The nanobody covers a stretch of strands and neighbouring loops on CutA, a divalent-cation tolerance protein from Thermomonosporaceae. This surface mixes aromatic side chains with acidic ones and exposed backbone. All structures and effects described here are computed, not measured by experiment.

Target sequence: MTDHVQVSTAAPTREAAVELLNSAVKARLAAGGQVTGPAVTAFWHLGEFGNGEEWAVTLKTTKDRYPELEAHLIEAHPWDNPEVSFTPLGGSAAYLDWVTRATS

Starting nanobody: QVQLVESGGGLVQAGGSLRLSCAASRSLFSLYLMGWYRQAPGKQRELVADIWSLGTTNYADSVKGRFTIARDNAKNTAYLQMNSLKPEDTAVYYCNAILNPYSDKPLWGQGTQVTVSS

The two are predicted to dock like this:
Amino acid sequence: MTDHVQVSTAAPTREAAVELLNSAVKARLAAGGQVTGPAVTAFWHLGEFGNGEEWAVTLKTTKDRYPELEAHLIEAHPWDNPEVSFTPLGGSAAYLDWVTRATS
Amino acid sequence: QVQLVESGGGLVQAGGSLRLSCAASRSLFSLYLMGWYRQAPGKQRELVADIWSLGTTNYADSVKGRFTIARDNAKNTAYLQMNSLKPEDTAVYYCNAILNPYSDKPLWGQGTQVTVSS
Repeated sequence: MTDHVQVSTAAPTREAAVELLNSAVKARLAAGGQVTGPAVTAFWHLGEFGNGEEWAVTLKTTKDRYPELEAHLIEAHPWDNPEVSFTPLGGSAAYLDWVTRATS
Repeated sequence: QVQLVESGGGLVQAGGSLRLSCAASRSLFSLYLMGWYRQAPGKQRELVADIWSLGTTNYADSVKGRFTIARDNAKNTAYLQMNSLKPEDTAVYYCNAILNPYSDKPLWGQGTQVTVSS
């Protein structure tokens, strides 16, 4: 049984986010995805609160490909310790079949 | 590789002003957090002021109302305007930056001396 996942990361610029998206799709580690932003962020860092700005990257792939996609995103990312997270992806059968074929 | 270069330090009499600058080496993106720490002889390094990429600022109590931090995101440069300087402000001032908040590895400049004479 093949499980599908939606994968999230974020980048400091639109251009860096597009590079992450394109490299993952070109390597067939993801079927496709989107860059959205800018997004306002909020964090505590060293006891201080602040706001930043990021561009979100959303990618679609299979659970089987996820470990390789994770490693790819971490290696390519301009940050150390970037977000690379996933949630289960459900959808229409035809769409999910396409995700599997595009990452094979 | 991002590097931080401070400038604008020097000698000034009490009551005077200085403006420090910190420029990041040609980064294609705004640093998440930029700021200034200072270290006087025999003391621990302490936060003076910082500013987040969308403008949130924090100041040490000892400098509130006298110092103002600002940044130019297009130039990846932070400025610390120091007014009403006191001998107690004498220290090496270090630029500090956070590339992203997910890591505990800050960037540090090499420091610029500020000396306030009485």

Numbering is sequential along each chain rather than by an antibody scheme. Every swap is in the binder, and each mutant is compared with the parent sequence, the best design up to that point.

## Mutant 1

Pro101Ile + Tyr102Leu + Ser103Arg rewrites part of CDR3. Pro101 and Tyr102 rest on target Phe43, while Tyr102 and Ser103 hydrogen-bond to target Glu54 and Asp80, respectively. This variant probably binds worse, by prediction, and cannot be placed reliably. Leucine lacks tyrosine's ring and hydroxyl, which may contribute.

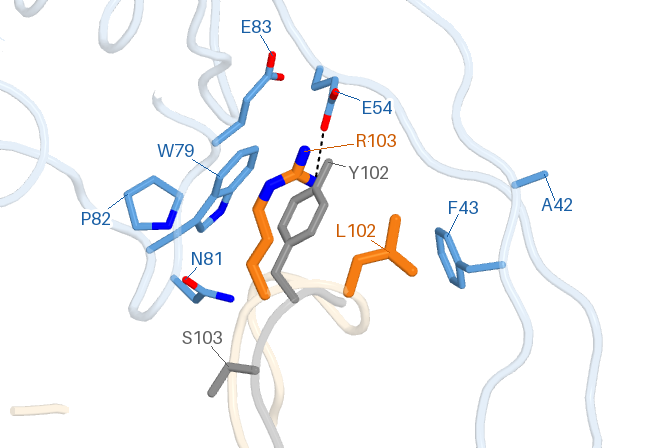
Tyr102Leu and Ser103Arg near target Phe43, Glu54 and Trp79, with old side chains gray, new ones orange and target residues blue. These views use one predicted model apiece and draw its polar contacts as dashes; some don't hold up in repeat predictions, and the text doesn't count them.

## Mutant 2

In Tyr32Thr + Ser103Gly, the CDR1 tyrosine being replaced hydrogen-bonds to target Thr41 and lies against Phe43 and Gly52. Predicted binding comes out weaker than for the parent sequence, with no dependable pose. Threonine is probably too short to span that patch, and glycine removes Ser103's hydroxyl.

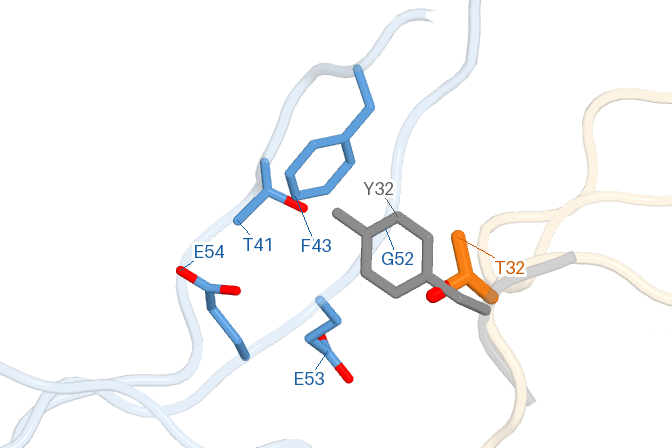
Tyr32Thr near target Thr41, Phe43 and Gly52.

## Mutant 3

Pro101Ser + Ser103Gly replaces the proline on target Phe43 and the serine bonded to target Asp80. The binder forms a weaker modelled interaction than its parent, and its position is uncertain. Both swaps free the backbone, possibly loosening CDR3.

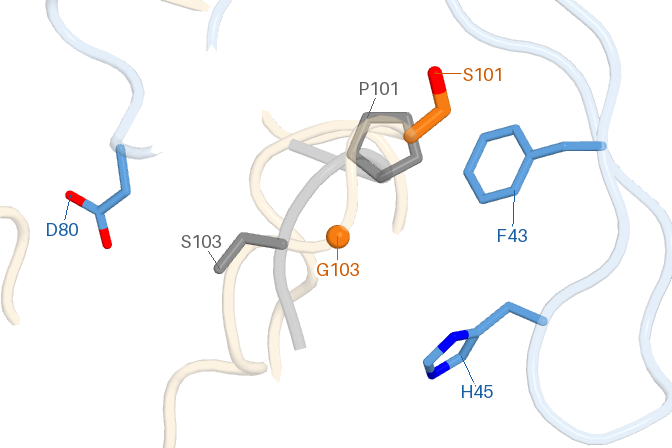
Pro101Ser and Ser103Gly near target Phe43, His45 and Asp80.

## Mutant 4

Tyr32His + Ser103Tyr alters the side chains that hydrogen-bond to target Thr41 and Asp80. The result is predicted to be a looser binder, without a convincing pose. Histidine may not match tyrosine's reach, or a large ring may not fit at 103.

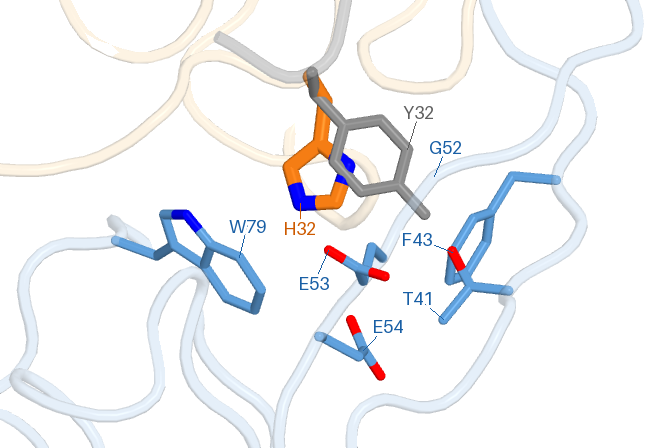
Tyr32His near target Thr41, Phe43 and Trp79.

## Mutant 5

Tyr32Glu + Trp52His + Leu99Trp changes the ring on target Phe43, a CDR2 tryptophan covering target His45 and Phe49 to Asn51, and a CDR3 leucine grazing target Trp79. Computed binding worsens, and no arrangement is well supported. Glutamate may be unwelcome so near target Glu53 and Glu54.

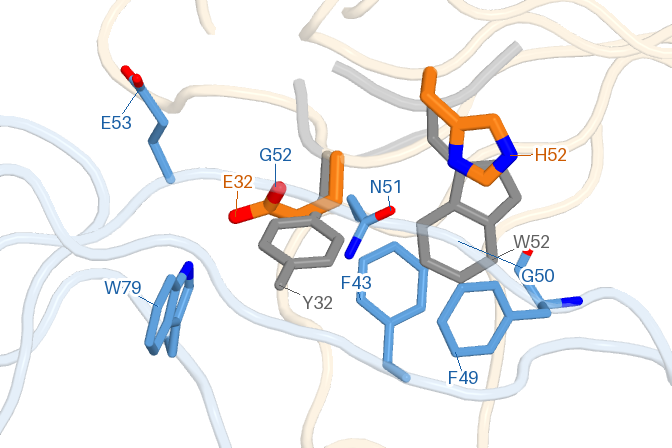
Tyr32Glu and Trp52His near target Phe43, Phe49 and Glu53.

## Mutant 6

Tyr32His + Asn58Ser + Pro101Ile replaces two residues touching target Phe43 and a CDR2 asparagine touching target Glu48. The modelled association seems to deteriorate, leaving the pose unresolved. Disturbing the packing around Phe43 is one plausible cause.

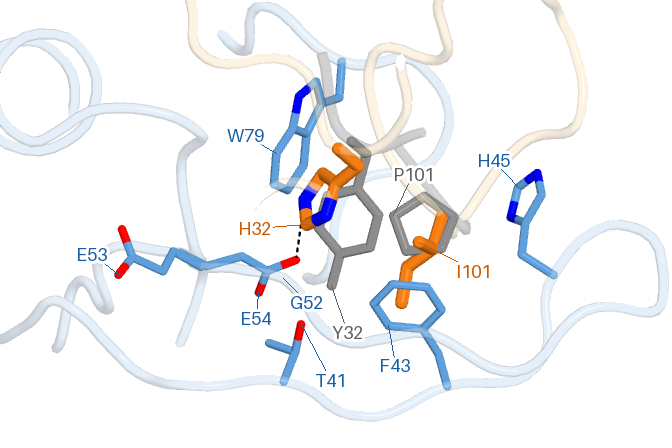
Tyr32His and Pro101Ile near target Thr41, Phe43 and His45.

## Mutant 7

Asp50Gly + Leu54Asn + Asn100Val removes an acid close to target Glu48, a leucine lying along target Asn51 to Glu53, and an asparagine hydrogen-bonded to target Asp80. This variant is expected to bind worse and has no trustworthy placement. Any relief of repulsion may be outweighed by losing leucine's packing and asparagine's polar group.

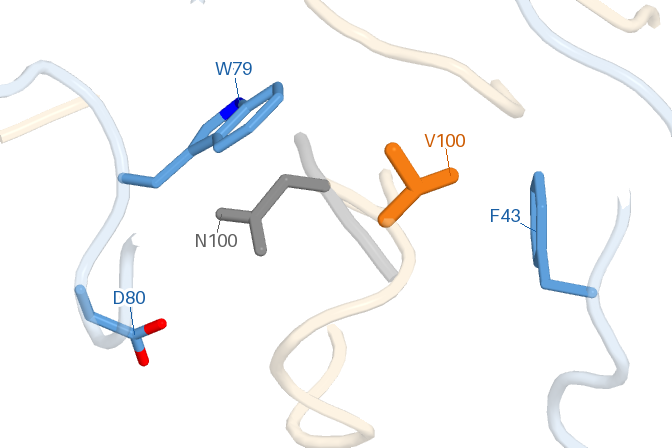
Asn100Val near target Phe43, Trp79 and Asp80.

## Mutant 8

Before Asn58Lys + Leu99Arg + Pro106Gln, Asn58 touches target Glu48, Leu99 brushes target Trp79, and Pro106 in CDR3 has no lasting contact. Predicted binding comes out stronger, and this mutant becomes the parent sequence.

Lys58 forms a salt bridge with target Glu48, Arg99 hydrogen-bonds to the backbone of target Pro78, and Gln106 meets target Leu46. Binder Ser103 gains a backbone bond to target His45, although Asn100 loses its bond to the target Asp80 backbone. Positive charge plausibly suits this acidic surface, but no single swap can be credited.

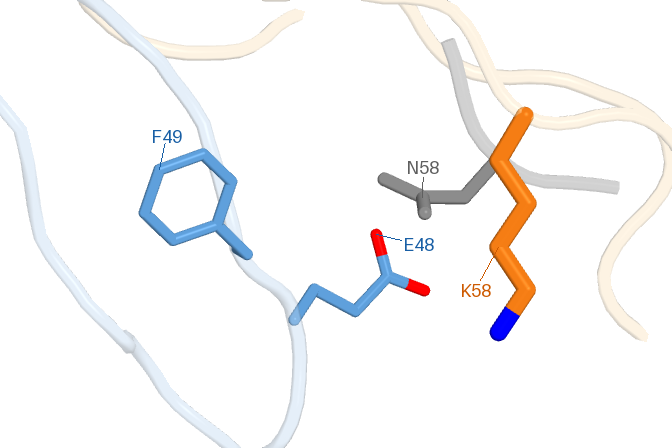
Asn58Lys beside target Glu48 and Phe49.

## Mutant 9

Ser30Pro + Trp52Thr + Asn100Asp changes a CDR1 serine with no steady partner, the tryptophan over target His45 and Phe49 to Asn51, and the asparagine against target Trp79. The modelled interaction is far stronger than the parent's, and all three swaps are carried forward.

Pro30 sits on target Pro12. Thr52 gives up target His45 but hydrogen-bonds to Asn51, whose backbone now also bonds to binder Ser53. Binder Tyr32 trades its bonds to target Thr41 and Glu54 for one to the Glu53 backbone. Asp100 bonds to the backbone of target Asp80, despite their like charges. The smaller residue at 52 may let CDR2 settle against the strand, though the swaps are not separated.

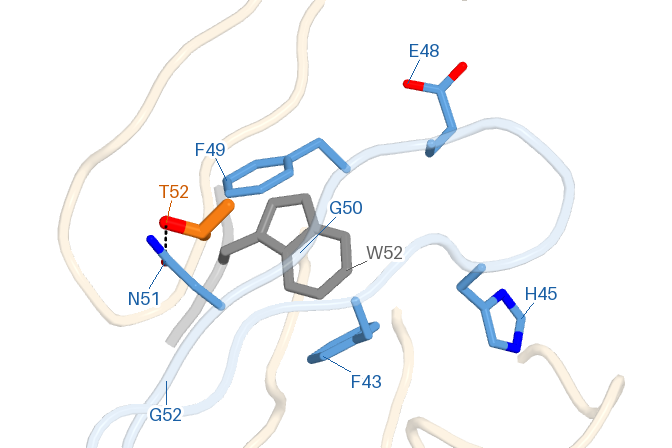
Trp52Thr near target His45, Phe49, Gly50 and Asn51.

## Mutant 10

Ser103Asn + Asp104Leu replaces CDR3 residues that make a backbone bond to target His45 and touch target Leu46, respectively. The result is a much looser predicted binder that cannot be positioned with confidence. Although leucine looks a natural partner for Leu46, the loop's shape may depend on the original pair.

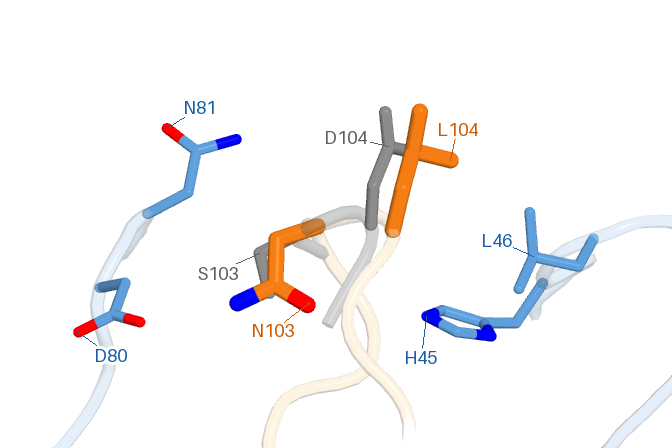
Ser103Asn and Asp104Leu near target His45, Leu46 and Asp80.

## Mutant 11

In Phe29Ile + Asp100Val + Lys105Asp, CDR1's Phe29 has no stable contact in the current parent, Asp100 bonds to the target Asp80 backbone, and CDR3's Lys105 forms a salt bridge with Asp80. Computed binding worsens sharply. Ile29 reaches target Pro12, but Val100 only packs, and Asp105 puts a negative charge beside target Asp80. Turning attraction into repulsion is a likely cost.

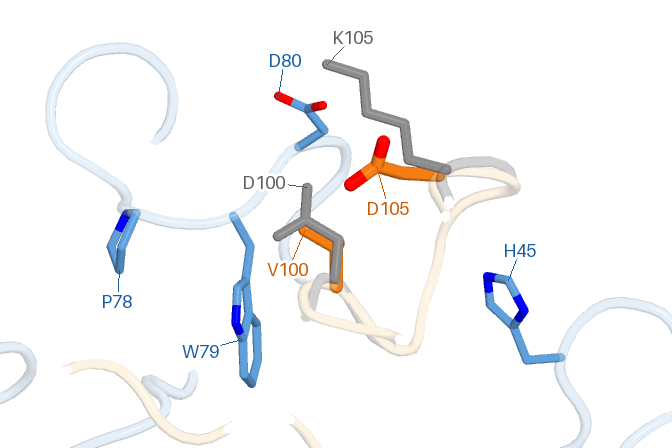
Asp100Val and Lys105Asp near target Trp79 and Asp80.

## Mutant 12

Thr52Asn + Ser53Gln + Asp100Trp enlarges both CDR2 residues bonded to target Asn51 and the aspartate beside target Trp79 and Asp80. The predicted association seems to deteriorate greatly, and no reliable pose emerges. Larger side chains may crowd these close polar contacts.

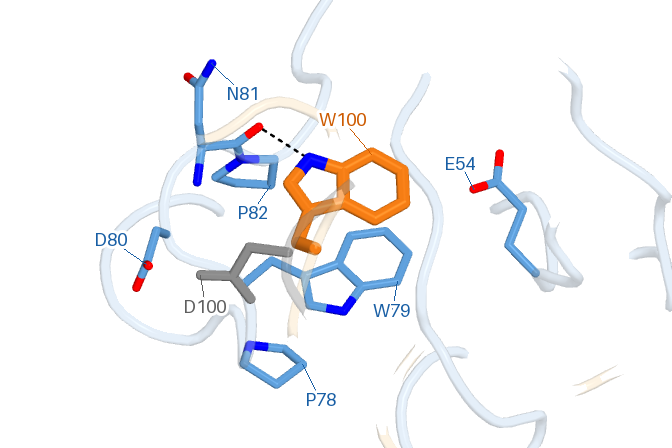
Asp100Trp near target Trp79, Asp80 and Asn81.

## Mutant 13

Leu28Phe + Tyr32Arg changes a CDR1 leucine without a steady contact and the tyrosine now spanning target Pro12, Phe43, Gly52, Glu53 and Trp79. This variant is predicted to bind worse. Phe28 finds no partner. Arg32 bonds to target Thr41 and forms a salt bridge with Glu54, but leaves Pro12, Gly52 and Glu53, while binder Ser53 loses its bond to target Asn51. The charge pair apparently cannot replace the ring's broad coverage.

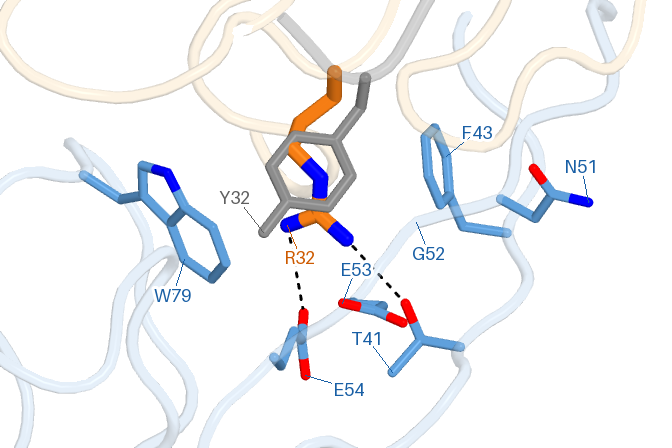
Tyr32Arg near target Thr41, Phe43, Glu54 and Trp79.

## Mutant 14

Thr52Val + Ser53Leu + Arg99Trp replaces side chains that hydrogen-bond to target Asn51 (Thr52 and Ser53) and Pro78 (Arg99). Modelled binding comes out weaker than for the parent sequence. Val52 keeps threonine's packing, Leu53 touches target Gly52, and Trp99 lies on target Trp79 and Asp80. The bonds to Asn51 and Pro78 disappear, suggesting that added hydrophobic contact does not compensate.

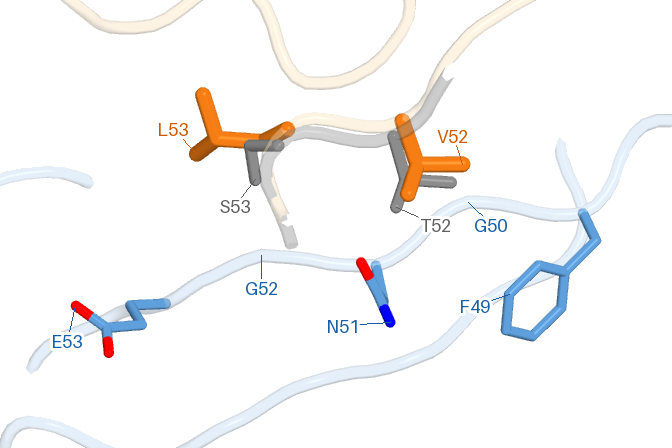
Thr52Val and Ser53Leu along target Phe49 to Glu53.

## Mutant 15

Leu33His + Asp100Phe + Lys105Asn alters a CDR1 leucine skimming target Glu48 and Phe49, plus two residues that engage target Asp80. The computed interaction is far weaker than the parent's, and the pose is undetermined. Losing the salt bridge and adding bulk at 100 could both contribute.

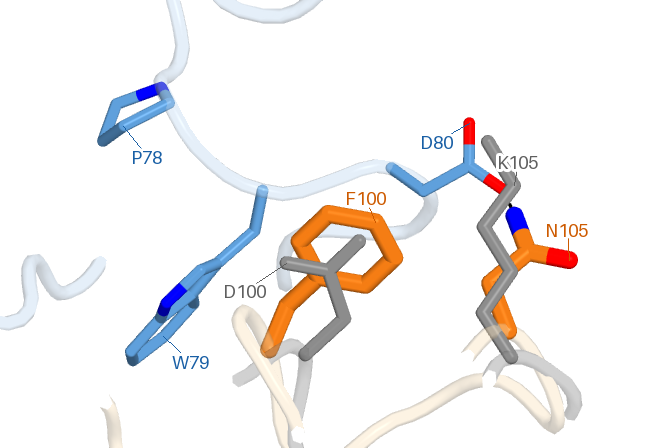
Asp100Phe and Lys105Asn near target Pro78, Trp79 and Asp80.

## Mutant 16

Thr56Lys + Ile98Arg + Pro101Lys replaces CDR2's Thr56 on target Phe49, CDR3's Ile98 on target His45, and Pro101 on target Phe43 and Trp79. The result is expected to be a much looser binder, and no credible placement is found. Long, charged side chains at 98 and 101 probably fit poorly against these rings.

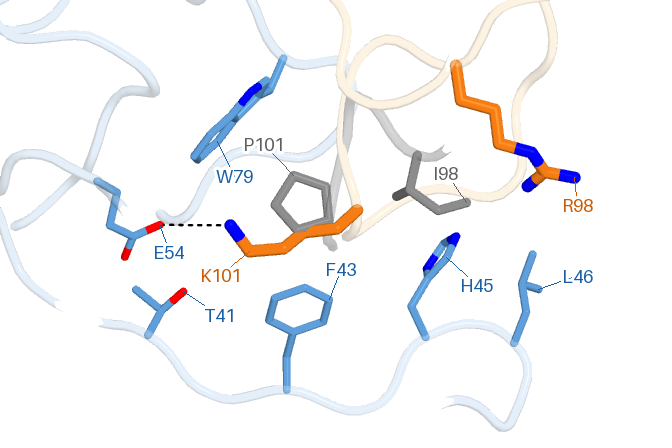
Pro101Lys and Ile98Arg near target Phe43, His45 and Trp79.

## Mutant 17

Ser53Phe + Arg99Asn + Asp104Glu changes residues bonded to the backbone of target Asn51 and Pro78, and the aspartate on target Leu46. Predicted binding worsens markedly. Phe53 makes no lasting contact, Asn99 retains only its backbone bond to target Trp79, and Glu104 stays on Leu46. The binder shifts, pulling its Pro30 and Tyr32 off target Pro12, perhaps because those side-chain anchors are gone.

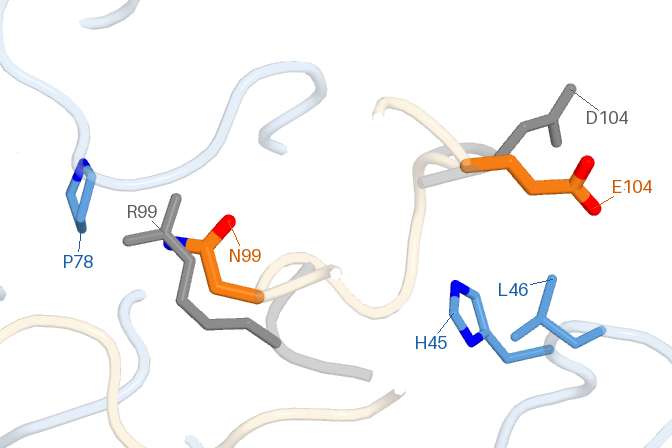
Arg99Asn and Asp104Glu near target His45, Leu46 and Pro78.

## Mutant 18

Tyr32Asn + Ser53His + Ser103Asn replaces the broadly packed tyrosine and the serines bonded to target Asn51 and His45. The modelled association seems to deteriorate severely. Asn32 bonds to target His45 but, of tyrosine's partners, keeps only Phe43. His53 bonds to the target Glu53 backbone, Asn103 scarcely reaches the target, and binder Thr52 loses its bond to target Asn51. The new bonds apparently do not offset these losses.

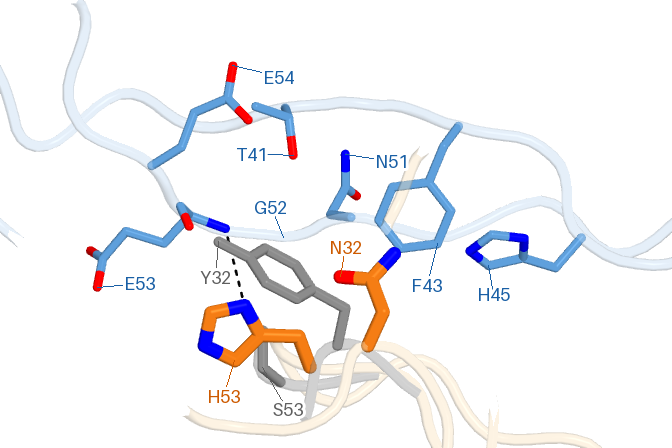
Tyr32Asn and Ser53His near target Phe43, His45, Asn51 and Glu53.

## Mutant 19

Thr56Lys + Ile98Ala changes the residues resting on target Phe49 and His45. This variant is predicted to bind better and becomes the parent sequence. Both new side chains only graze those partners, so their own contacts do not explain the gain. CDR1 rearranges: binder Phe29 gains target Thr13 and Ala16, while Tyr32 moves onto target His45 and leaves Pro12 and Gly52. Alanine may make room for that move.

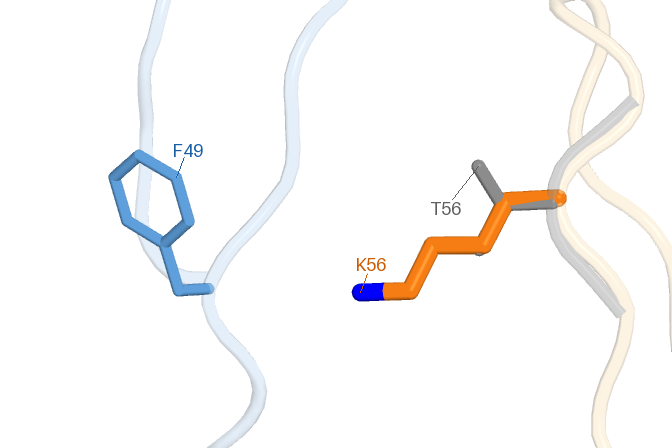
Thr56Lys beside target Phe49, with the old binder laid onto the new pose.

## The best design

Mutant 19 is the best overall, carrying Ser30Pro + Trp52Thr + Thr56Lys + Asn58Lys + Ile98Ala + Leu99Arg + Asn100Asp + Pro106Gln. It is predicted to bind far better than the starting nanobody, with moderate confidence in the modelled interface.

Final sequence: QVQLVESGGGLVQAGGSLRLSCAASRSLFPLYLMGWYRQAPGKQRELVADITSLGKTKYADSVKGRFTIARDNAKNTAYLQMNSLKPEDTAVYYCNAARDPYSDKQLWGQGTQVTVSS

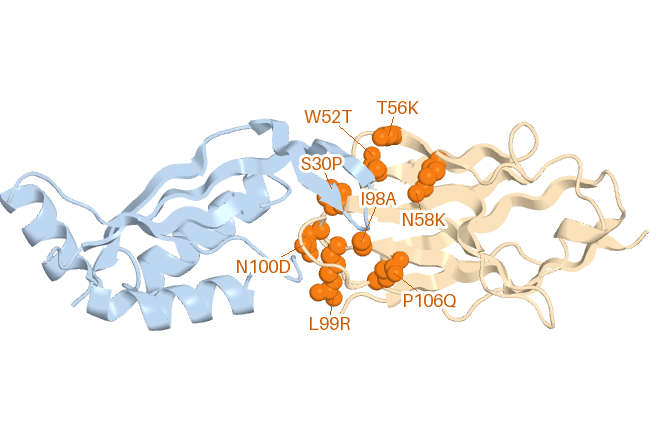
The final complex, with the target pale blue, the binder pale orange and side chains that differ from the start as orange spheres.

## What the target wants

Because swaps come in groups, these preferences are inferences. The predictions favor rings against the target's aromatic centre: binder Tyr32 and Pro101 on Phe43 and His45, and Tyr102 on Phe43 and Trp79, with a hydrogen bond to Glu54. At the edges, binder Phe29 covers target Pro12, Thr13 and Ala16, Leu54 lies on target Asn51 and Gly52, and Asp104 and Gln106 meet target Leu46.

They also favor positive side chains facing the acids, with binder Lys58 at target Glu48, and Arg99 and Lys105 at target Asp80. Small polar residues appear to suit binder positions 52, 53, 100 and 103, and alanine does well at 98 alongside Lys56.

The changes to avoid, according to the predictions, are replacing Tyr32, Pro101 or Ser103, enlarging Ser53, placing a hydrophobic side chain at 100, and removing the positive charge at 99 or 105.